# Tuning an antibody Fv against a Halobacteriovorax protein

The starting design is an antibody Fv that sits across helices and adjoining loops of a large polyvalent protein associated domain-containing protein from an unclassified Halobacteriovorax. The target sequence may be just one domain of that protein. Every structure and binding outcome here comes from computation, with no experiment behind it.

Target: MKKSFTFASHNKAPERNIDSIKFEVKKYITRERKKKLPEGTDYWDFDCKIGADESVSEKIDLKEIGKNIDNLFTEGHSGFYLEILAKAAYKSNVKETTKKK

Starting design: VH: EVQLQESGPSLVKPSQTLSLTCSVTGDPVDRRIWSWIRKFPGNKLEYMGYIDGEGGTVYHPSLKSRISITRDTSKNQHYLQLSSVTTEDTATYYCANRGGLYWGEGTLVTVSA VL: DIVLTQSPATLSVTPGDSVSLSCRASQSIDKYLHWYQQKSHESPRLLIKYASTRISGIPSRFSGSGSGTDFTLSINSVETEDFGMYFCQQGDQQIKTFGGGTKLEIK

Backbone model:
């Protein structure tokens, strides 16, 4: 996902629209997690960036998306840019199963 | 750092139009949501309305026929006009962002004959 | 219009006391309740957003709770700098409304 959002809406308060945006983001992440993993990988992880626009966006943890959206609104921005890129990842203990003869 | 400052007349006669300017300095960003709020004698606060990033406005229903909120992004200012004022419009007027984090210092406007 | 009723109108306390300020909405506003402090001759200062989320830089002695129609601002161990007016504000609607305020005063 690489998408710009606006907070203002003609049919609901911006504060309520933020919850709709968060729901859209959550649905996207859920759909990406259900996709078939490449062979040899254990789970889907995500690289995320957020900012008032793409040029000033910075990397954030997936779990911080909601807080960052809230902060951008509270600071007065009319919208924001959000980037969420899925990547296949490994759990850290696979190396220890390597045998020697 | 974002700073807001209201400016305009402190005394307005009944039936005239009250006009105020909010100047924004510090960390200006295009497409912000700007609000006007007023505080009456007796500490009653009233949210008057806002202008969004596309220039759309939303006004308090009781003020809808008399209020205009506009902005000039090149000057980083936004404006309040309130027409046909009465003594009931005497208040301290604040500009703020919609999220409520940044407020101006407020300016007292007295409506008196 | 959503009416916010704050009680009590005045709280008289000694520094070090812990207090709770009440805000009740005339209809459900979910979590869209915010708290402001306003001292004499100052602008309102945002303390808590969305009922319980403290704004950066606000001391941890301030906390908020509630949802729906009943909300509370708590100040644990009041300090002399905390005296002033406290307002709740709903952000559920396009046009916000404020409560009538609670005055926190020394004594």
């Amino acid at each position: 996902m690489k998408k710009s959002f606006t907070f203002a809406s003609h049919n609901k308060a911006p504060e309520r629209n933020i919850d709709s945006i968060k729901f859209e983001v959550k649905k996207y992440i859920t759909r990406e997690r259900k996709k078939k993993l490449p062979e040899g990988t254990d789970y889907w992880d995500f690289d995320c960036k957020i900012g008032a626009d793409e040029s000033v966006s910075e990397k954030i943890d997936l779990k911080e998306i909601g807080k960052n959206i809230d902060n951008l609104f509270t600071e007065g921005h009319s919208g924001f840019y959000l980037e969420i890129l899925a990547k296949a990842a490994y759990k850290s203990n696979v190396k220890e199963t390597t045998k020697k003869k | 750092e974002v700073q807001l400052q209201e400016s305009g007349p402190s005394l307005v006669k009944p039936s005239q139009t009250l006009s105020l300017t909010c100047s924004v300095t510090g960390d200006p960003v295009d497409r912000r949501i700007w609000s006007w709020i007023r505080k009456f004698p007796g500490n009653k606060l009233e949210y008057m309305g806002y202008i969004d990033g596309e220039g759309g406005t939303v006004y308090h229903p009781s003020l809808k026929s008399r209020i205009s909120i506009t902005r000039d992004t090149s000057k980083n200012q936004h404006y309040l006009q309130l027409s046909s004022v009465t003594t009931e419009d005497t208040a301290t007027y604040y500009c703020a962002n919609r999220g409520g984090l940044y407020w101006g210092e407020g300016t007292l406007v007295t409506v008196s004959a | 219009d959503i009416v916010l009723t704050q009680s009590p109108a005045t709280l008289s306390v000694t520094p070090g006391d812990s207090v709770s300020l009440s805000c009740r909405a005339s209809q459900s506003i979910d979590k869209y309740l915010h708290w402001y402090q306003q001292k004499s001759h100052e602008s309102p200062r945002l303390l808590i957003k969305y009922a319980s989320t403290r704004i950066s830089g606000i001391p941890s002695r301030f906390s908020g709770s509630g949802s729906g129609t009943d909300f509370t601002l708590s100040i644990n161990s009041v300090e002399t700098e905390d005296f002033g007016m406290y307002f709740c504000q709903q952000g559920d609607q396009q046009i916000k409304t404020f409560g009538g305020g609670t005055k926190l005063e020394i004594k």

Numbering is sequential along each chain and follows no antibody scheme.

The heavy chain mainly covers target Phe73 to Ser78, where a helix ends in a loop. Heavy-chain Arg31 and Ile33 form backbone-to-backbone hydrogen bonds with target Ser78 and Gly76, respectively. The light chain faces a charged helix, pairing its Lys96, Asp92 and Lys31 with target Glu15, Arg16 and Asp19, in that order. Heavy-chain Arg98 spans both patches, lying against target Pro14 and Phe73 and forming a salt bridge with Glu15.

## The light chain and the charged helix

Round 1 makes light-chain G91A in CDR-L3, and predicted affinity rises. The glycine only grazes target Ala13 and Glu15, whereas alanine rests against Glu15. Heavy-chain Tyr50 also gains contact with target Pro14. The added methyl probably fills a small space beside a glutamate already held by salt bridges. G91A is carried forward.

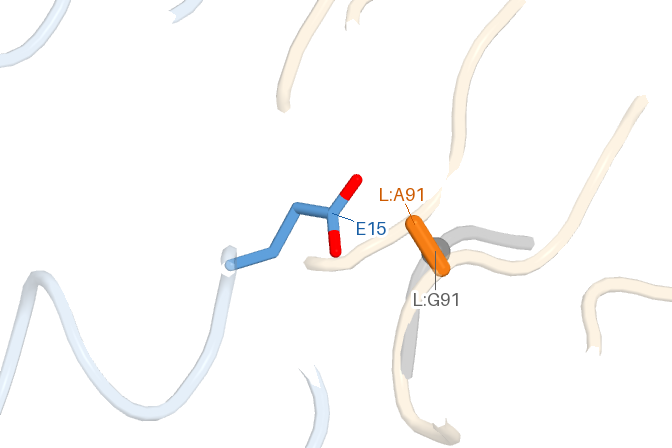
Light-chain G91A beside target Glu15, with the old side chain in gray, the new one in orange and the target in blue. Dashes in these pictures mark polar contacts in a single prediction; the description keeps to bonds found in a majority of the models.

Predicted affinity falls in round 2 with light-chain Y32S+Y50L. Light-chain Tyr32 lies across target Glu15, Arg16 and Asp19 and hydrogen-bonds to Asp19, while serine only brushes Arg16. At light-chain position 50, leucine gives up the tyrosine's packing against target Glu15 and scarcely reaches Asp70. A new salt bridge from light-chain Asp30 to target Arg16 apparently cannot make up for the reduced coverage of the helix. Either mutation could be responsible, and neither is kept.

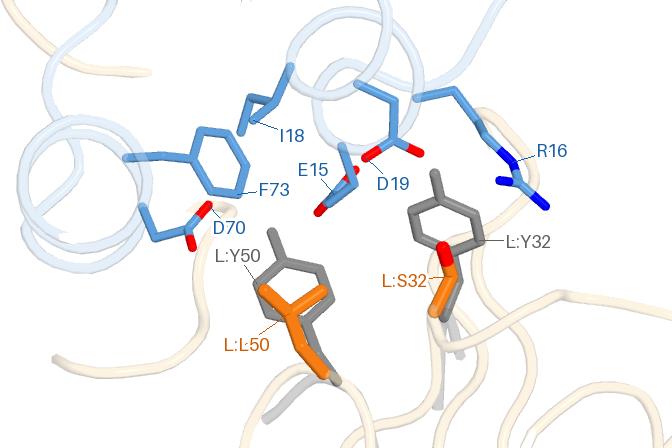
Light-chain Y32S+Y50L with target Glu15, Arg16, Ile18, Asp19, Asp70 and Phe73.

## In and around CDR-H1 and CDR-H2

Round 3 brings heavy-chain P28S+V58A, and predicted affinity rises. Neither position has a lasting contact with the target before or after. Elsewhere, light-chain Gln94 gains packing against target Asn11 but loses its hydrogen bond to the Lys12 backbone. Packing also disappears between heavy-chain Tyr50 and target Pro14, and between light-chain Lys49 and target Thr74. These contacts do not explain the gain, though either mutation might let its loop settle differently. Both join light-chain G91A in the best design so far.

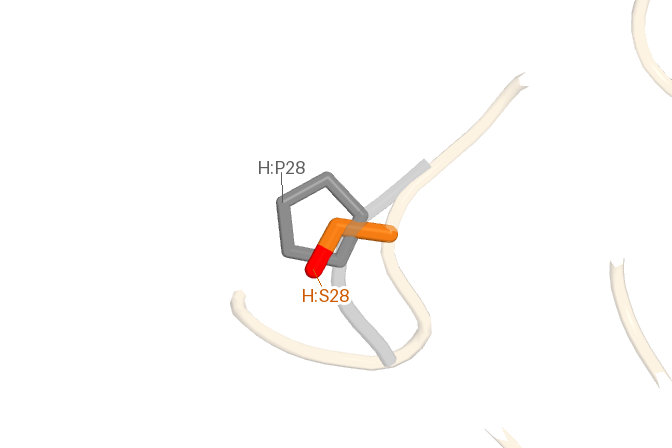
Heavy-chain P28S, with no target residue near enough to be drawn.

With heavy-chain G53V + light-chain Y50F in round 4, predicted affinity falls. Valine presses against target Ser78, which glycine only skims, and phenylalanine keeps contact with target Glu15 while adding Asp70. However, heavy-chain Arg31 loses the salt bridge to target Asp53 that it has in the best design so far. Heavy-chain Arg32 also leaves target His77 for the backbone of Glu75 and Gly76. The valine may be disturbing neighboring CDR-H1, but its effect cannot be separated from the loss of the tyrosine hydroxyl. The pair is dropped.

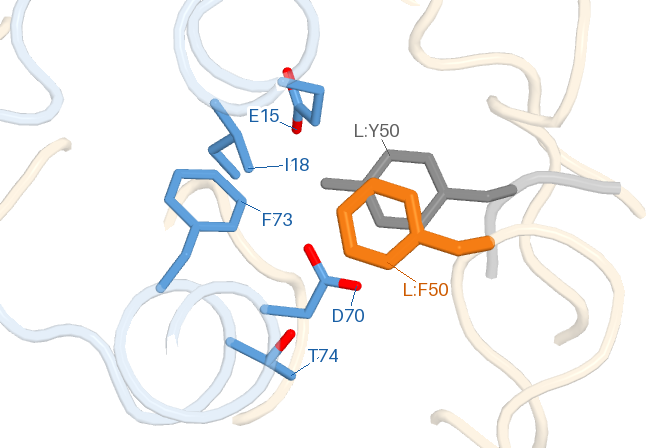
Light-chain Y50F among target Glu15, Ile18, Asp70, Phe73 and Thr74.

## Hydrogen bonds from both chains

Round 5 combines heavy-chain R32Y + light-chain Q94E, and predicted affinity falls sharply. Tyrosine lies against target Glu75, Gly76 and His77 but lacks the arginine's hydrogen bond to His77. Glutamate keeps the glutamine's packing against target Asn11 and Lys12 but loses its bonds to the Ser9 and His10 backbone, as expected for a charged side chain with no hydrogen to donate. Heavy-chain Tyr102 also loses its bond to target Glu75. This round alone cannot apportion the damage, and both mutations are discarded.

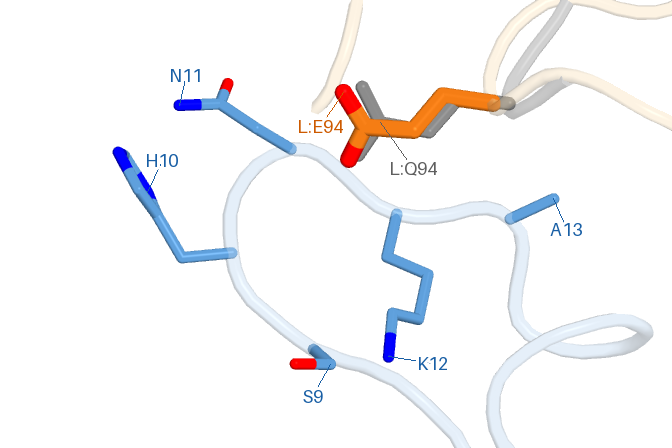
Light-chain Q94E beside target Ser9, His10, Asn11, Lys12 and Ala13.

In round 6, heavy-chain N97P + light-chain Y32M leaves predicted affinity about level. Proline loses the asparagine's hydrogen bond to the target Thr74 backbone and makes only glancing contacts. Methionine still covers target Glu15 and Arg16 but lets go of Asp19. The salt bridge from light-chain Lys31 to target Asp19 disappears, while one forms from light-chain Asp30 to target Arg16. Heavy-chain Arg32 trades its bond to target His77 for one to the Glu75 backbone. Gains may be offsetting losses, with methionine supplying much of the ring's packing. Neither mutation is adopted.

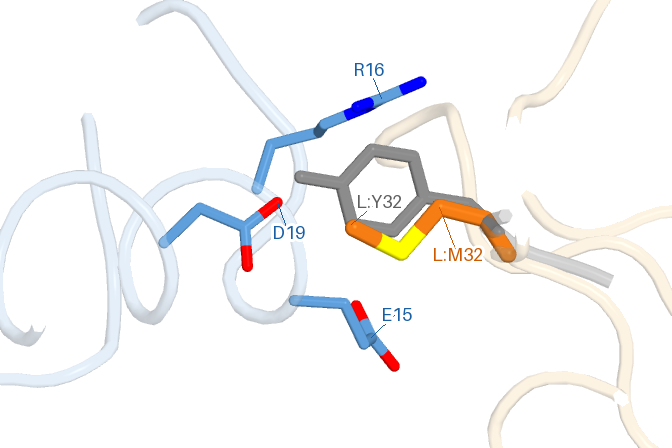
Light-chain Y32M with target Glu15, Arg16 and Asp19.

Round 7 tests light-chain Q94E alone, and predicted affinity is essentially unchanged. The bonds to the target Ser9 and His10 backbone again vanish while packing against Asn11 and Lys12 remains, so those bonds seem to add little overall. That points to heavy-chain R32Y, alone or through the combination, as the likely problem in round 5. The glutamine stays.

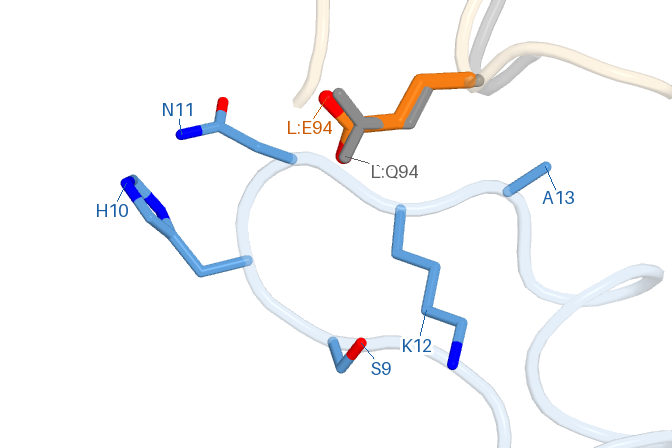
Light-chain Q94E and the target loop from Ser9 to Ala13.

## Around the target's Thr74 to Ser78 segment

Heavy-chain I33T is round 8, and predicted affinity falls steeply. Threonine preserves the backbone hydrogen bond with target Gly76 but loses the isoleucine's packing against Ser78. Heavy-chain Asp52 also comes away from target Ala8. Isoleucine and threonine are both beta-branched, so the larger, nonpolar surface of isoleucine is probably what counts. It is retained.

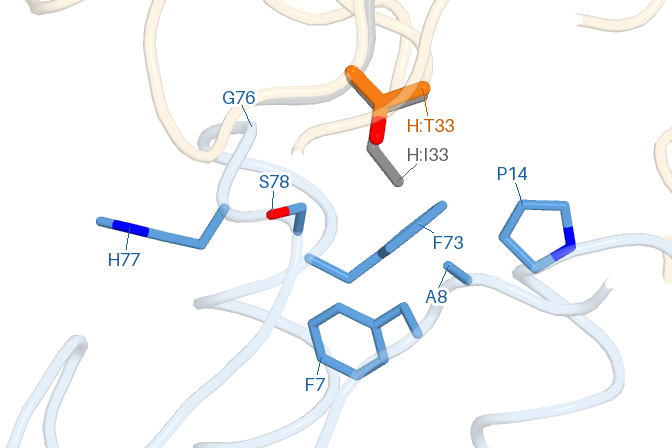
Heavy-chain I33T among target Phe7, Ala8, Pro14, Phe73 and Gly76 to Ser78.

Predicted affinity falls with heavy-chain R32P in round 9. Proline keeps contact with target Gly76 but loses His77. Next door, heavy-chain Arg31 loses its backbone hydrogen bonding with target Ser78 and its salt bridge to Asp53. New contacts from heavy-chain Asp30 to target Ser78, and from heavy-chain Ile33 to target Ala8 and Pro14, do not compensate. Proline restricts the backbone and plausibly reshapes a loop that binds through its main chain. The mutation is rejected.

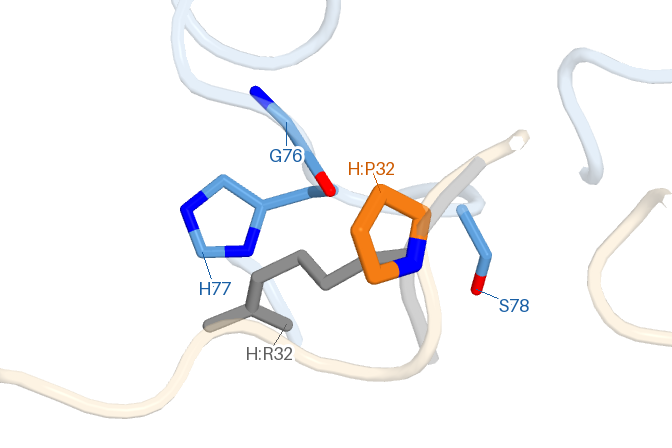
Heavy-chain R32P next to target Gly76, His77 and Ser78.

Round 10 introduces heavy-chain L101D + light-chain Y32P, and predicted affinity falls a long way. Beforehand, the leucine rests on target Thr74 and Glu75, and the tyrosine covers target Glu15, Arg16 and Asp19. The mutant cannot be placed reliably on the target, so its contacts are unknown. An aspartate near target Glu75 could be repelled, and proline removes the aromatic surface and could distort CDR-L1. Neither goes forward.

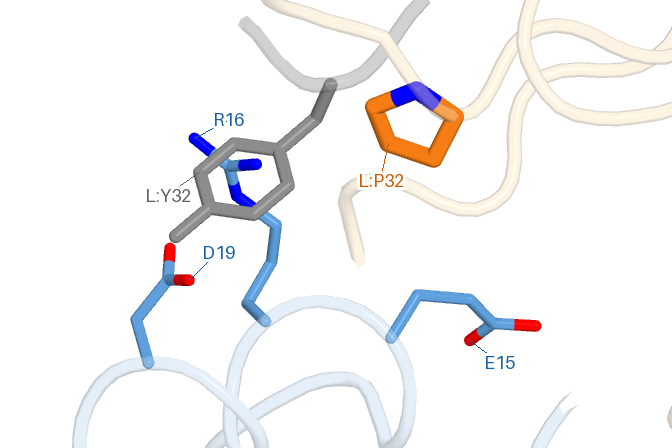
Light-chain Y32P shown with target Glu15, Arg16 and Asp19.

## CDR-H2 and the glycines near the interface

In round 11, predicted affinity falls with heavy-chain E54T. The glutamate makes only marginal contact with target Thr6, and threonine has no persistent contact at all. So small a change does not really explain the result, although side-chain length, charge or loop shape could matter. The glutamate remains.

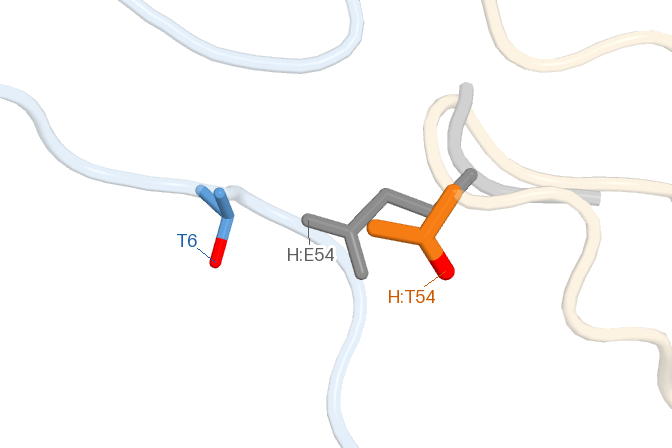
Heavy-chain E54T near target Thr6.

Round 12 tries heavy-chain D52W+E54F, and predicted affinity falls heavily. Tryptophan sits against target Ala8 as the aspartate does, while phenylalanine loses the faint contact with target Thr6. Contacts even appear elsewhere, including a hydrogen bond from light-chain Lys49 to target Asn71, so the contact pattern offers no clear cause. One possibility is that this edge suits smaller, polar side chains better than large aromatic ones. The pair is set aside.

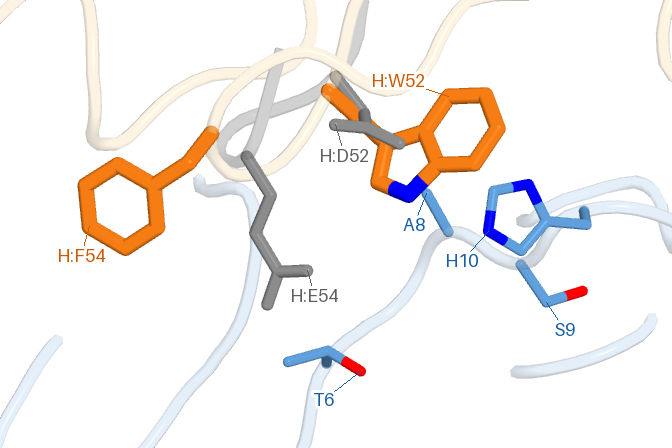
Heavy-chain D52W+E54F with target Thr6, Ala8, Ser9 and His10.

For heavy-chain G99N + light-chain Y50D in round 13, predicted affinity falls sharply. The glycine lies just within reach of target Phe73 and Thr74, and the tyrosine leans on target Glu15. No trustworthy bound arrangement emerges for the mutant. Asparagine might crowd the end of the helix, and aspartate would put negative charge near target Glu15 and Asp70, but both explanations are conjecture. The best design so far stands.

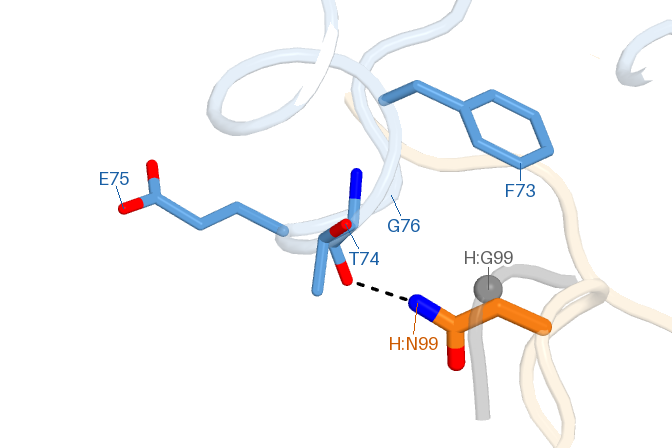
Heavy-chain G99N beside target Phe73, Thr74, Glu75 and Gly76.

Round 14 makes heavy-chain G53A, and predicted affinity falls by a wide margin. Like glycine, alanine only skims target Ser78. However, heavy-chain Ile33 loses its backbone hydrogen bond with target Gly76, even as it gains contact with Ala8. Glycine may permit a CDR-H2 turn that keeps CDR-H1 aligned. Round 4 fits that reading, though its larger valine came with a smaller fall, so bulk alone is an unlikely explanation. Glycine is kept.

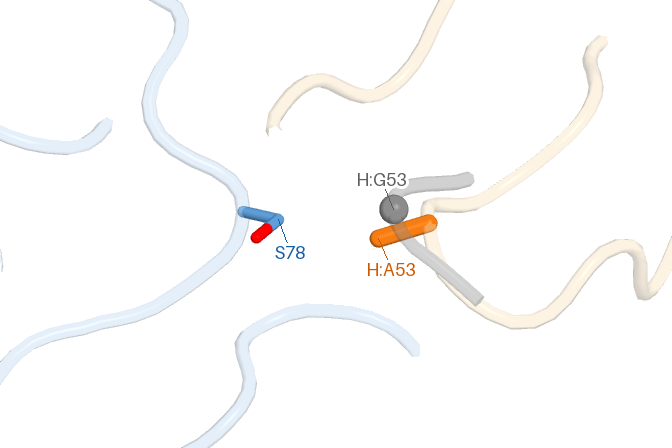
Heavy-chain G53A and target Ser78.

## CDR-H3 and target Glu75

Predicted affinity falls steeply in round 15 with heavy-chain R32K+L101E. Lysine gives up the arginine's hold on target Gly76 and His77 and merely brushes Thr74 and Glu75. Glutamate keeps none of the leucine's packing against target Thr74 and Glu75. The whole Fv shifts: light-chain Asp92 gains a backbone bond with target Ala13, while heavy-chain Arg31 loses its links to target Asp53 and Ser78. As in round 10, repulsion from target Glu75 is plausible, but neither round isolates the acidic mutation. Both changes are dropped.

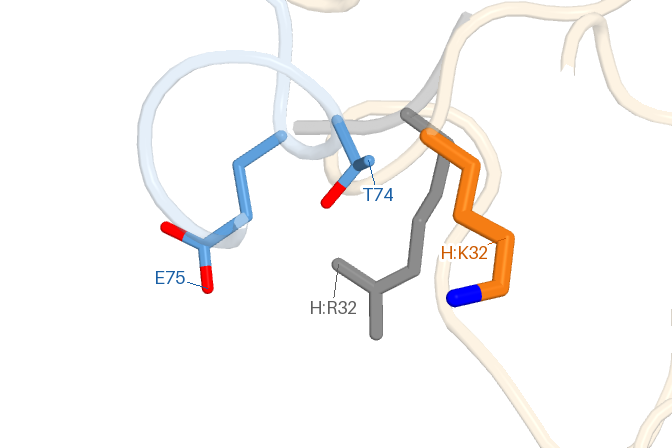
Heavy-chain R32K near target Thr74 and Glu75, with the old binder laid onto the new pose.

Round 16 is heavy-chain N97Y, and predicted affinity falls. Tyrosine lies against target Glu75 and Gly76 but loses the asparagine's bond to the Thr74 backbone. Heavy-chain Tyr102 also loses both its packing and its hydrogen bond with target Glu75. Since the proline variant in round 6 lacks the bond to target Thr74 at no net cost, crowding by the large ring seems the likelier cause. Asparagine stays.

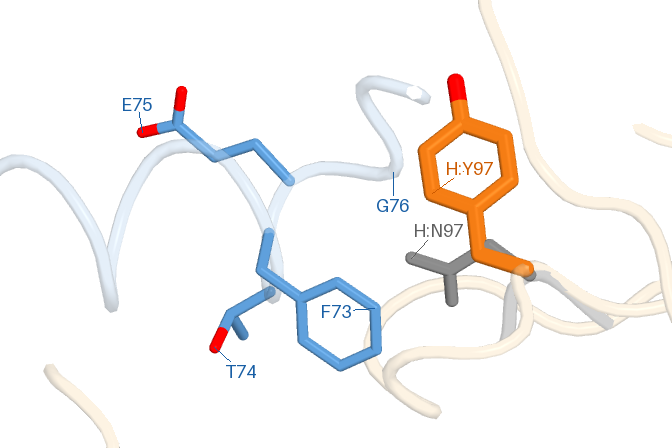
Heavy-chain N97Y with target Phe73, Thr74, Glu75 and Gly76.

With heavy-chain Y102D in round 17, predicted affinity holds roughly steady. The tyrosine's packing and hydrogen bond with target Glu75 shrink to a slight touch, and heavy-chain Asn97 loses its bond to target Thr74. Heavy-chain Arg32 switches its hydrogen bond from target His77 to the Glu75 backbone, and light-chain Lys49 gains one to target Asn71. This polar network seems able to rearrange at little cost. The mutation is not taken up.

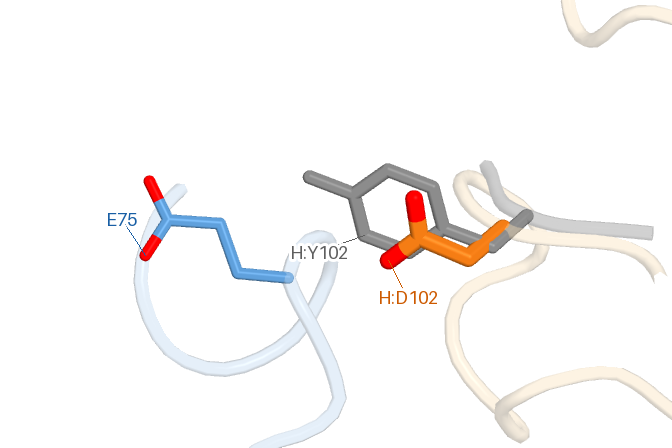
Heavy-chain Y102D beside target Glu75.

## The whole interface

The best design overall carries light-chain G91A and heavy-chain P28S+V58A. Its predicted affinity is far above that of the starting design, and its interface is modelled with moderate confidence.

Final design: VH: EVQLQESGPSLVKPSQTLSLTCSVTGDSVDRRIWSWIRKFPGNKLEYMGYIDGEGGTAYHPSLKSRISITRDTSKNQHYLQLSSVTTEDTATYYCANRGGLYWGEGTLVTVSA VL: DIVLTQSPATLSVTPGDSVSLSCRASQSIDKYLHWYQQKSHESPRLLIKYASTRISGIPSRFSGSGSGTDFTLSINSVETEDFGMYFCQQADQQIKTFGGGTKLEIK

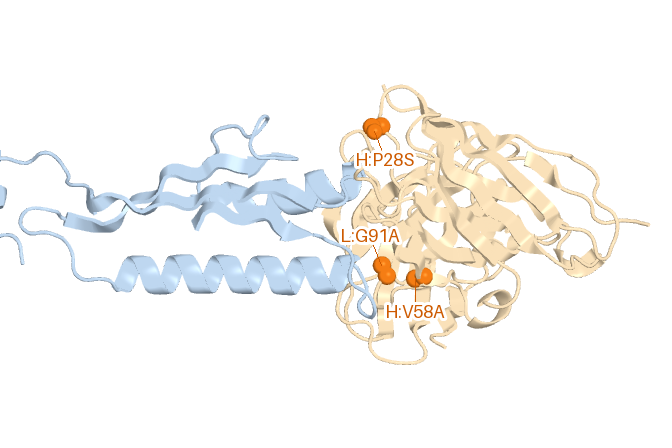
The whole final complex, with the target in pale blue, the binder in pale orange and the side chains that differ from the start as orange spheres.

The predictions favor a binder that holds both the target's Gly76 to Ser78 loop and its charged helix. At the loop, that means preserving the backbone hydrogen bonds of heavy-chain Arg31 and Ile33, with arginine at position 32 and isoleucine's nonpolar bulk at 33. Nearby in the heavy chain, they favor glycine at 53, glutamate at 54 and a compact residue at 97. Keeping heavy-chain Asp52, Gly99 and Leu101 also looks sensible, though that evidence, like the support for heavy-chain Ser28 and Ala58, comes only from paired mutations.

At the helix, the favored design surrounds target Glu15 with positive charge from heavy-chain Arg98 and light-chain Lys96, plus packing from light-chain Ala91, Tyr32 and Tyr50. Methionine may also serve at light-chain position 32. Light-chain Asp92 and Lys31 complement target Arg16 and Asp19, although none of the binder's salt-bridging residues at this helix is tested by mutation.

Light-chain position 94 and heavy-chain position 102 each accept an acidic residue with little change in predicted affinity, so not every modelled hydrogen bond needs protecting. The predictions disfavor proline at heavy-chain 32, threonine at 33 and tyrosine at 97. More tentatively, they argue against large aromatics at heavy-chain 52 and 54, and against acidic side chains at heavy-chain 101 or light-chain 50, where the target already presents negative charge.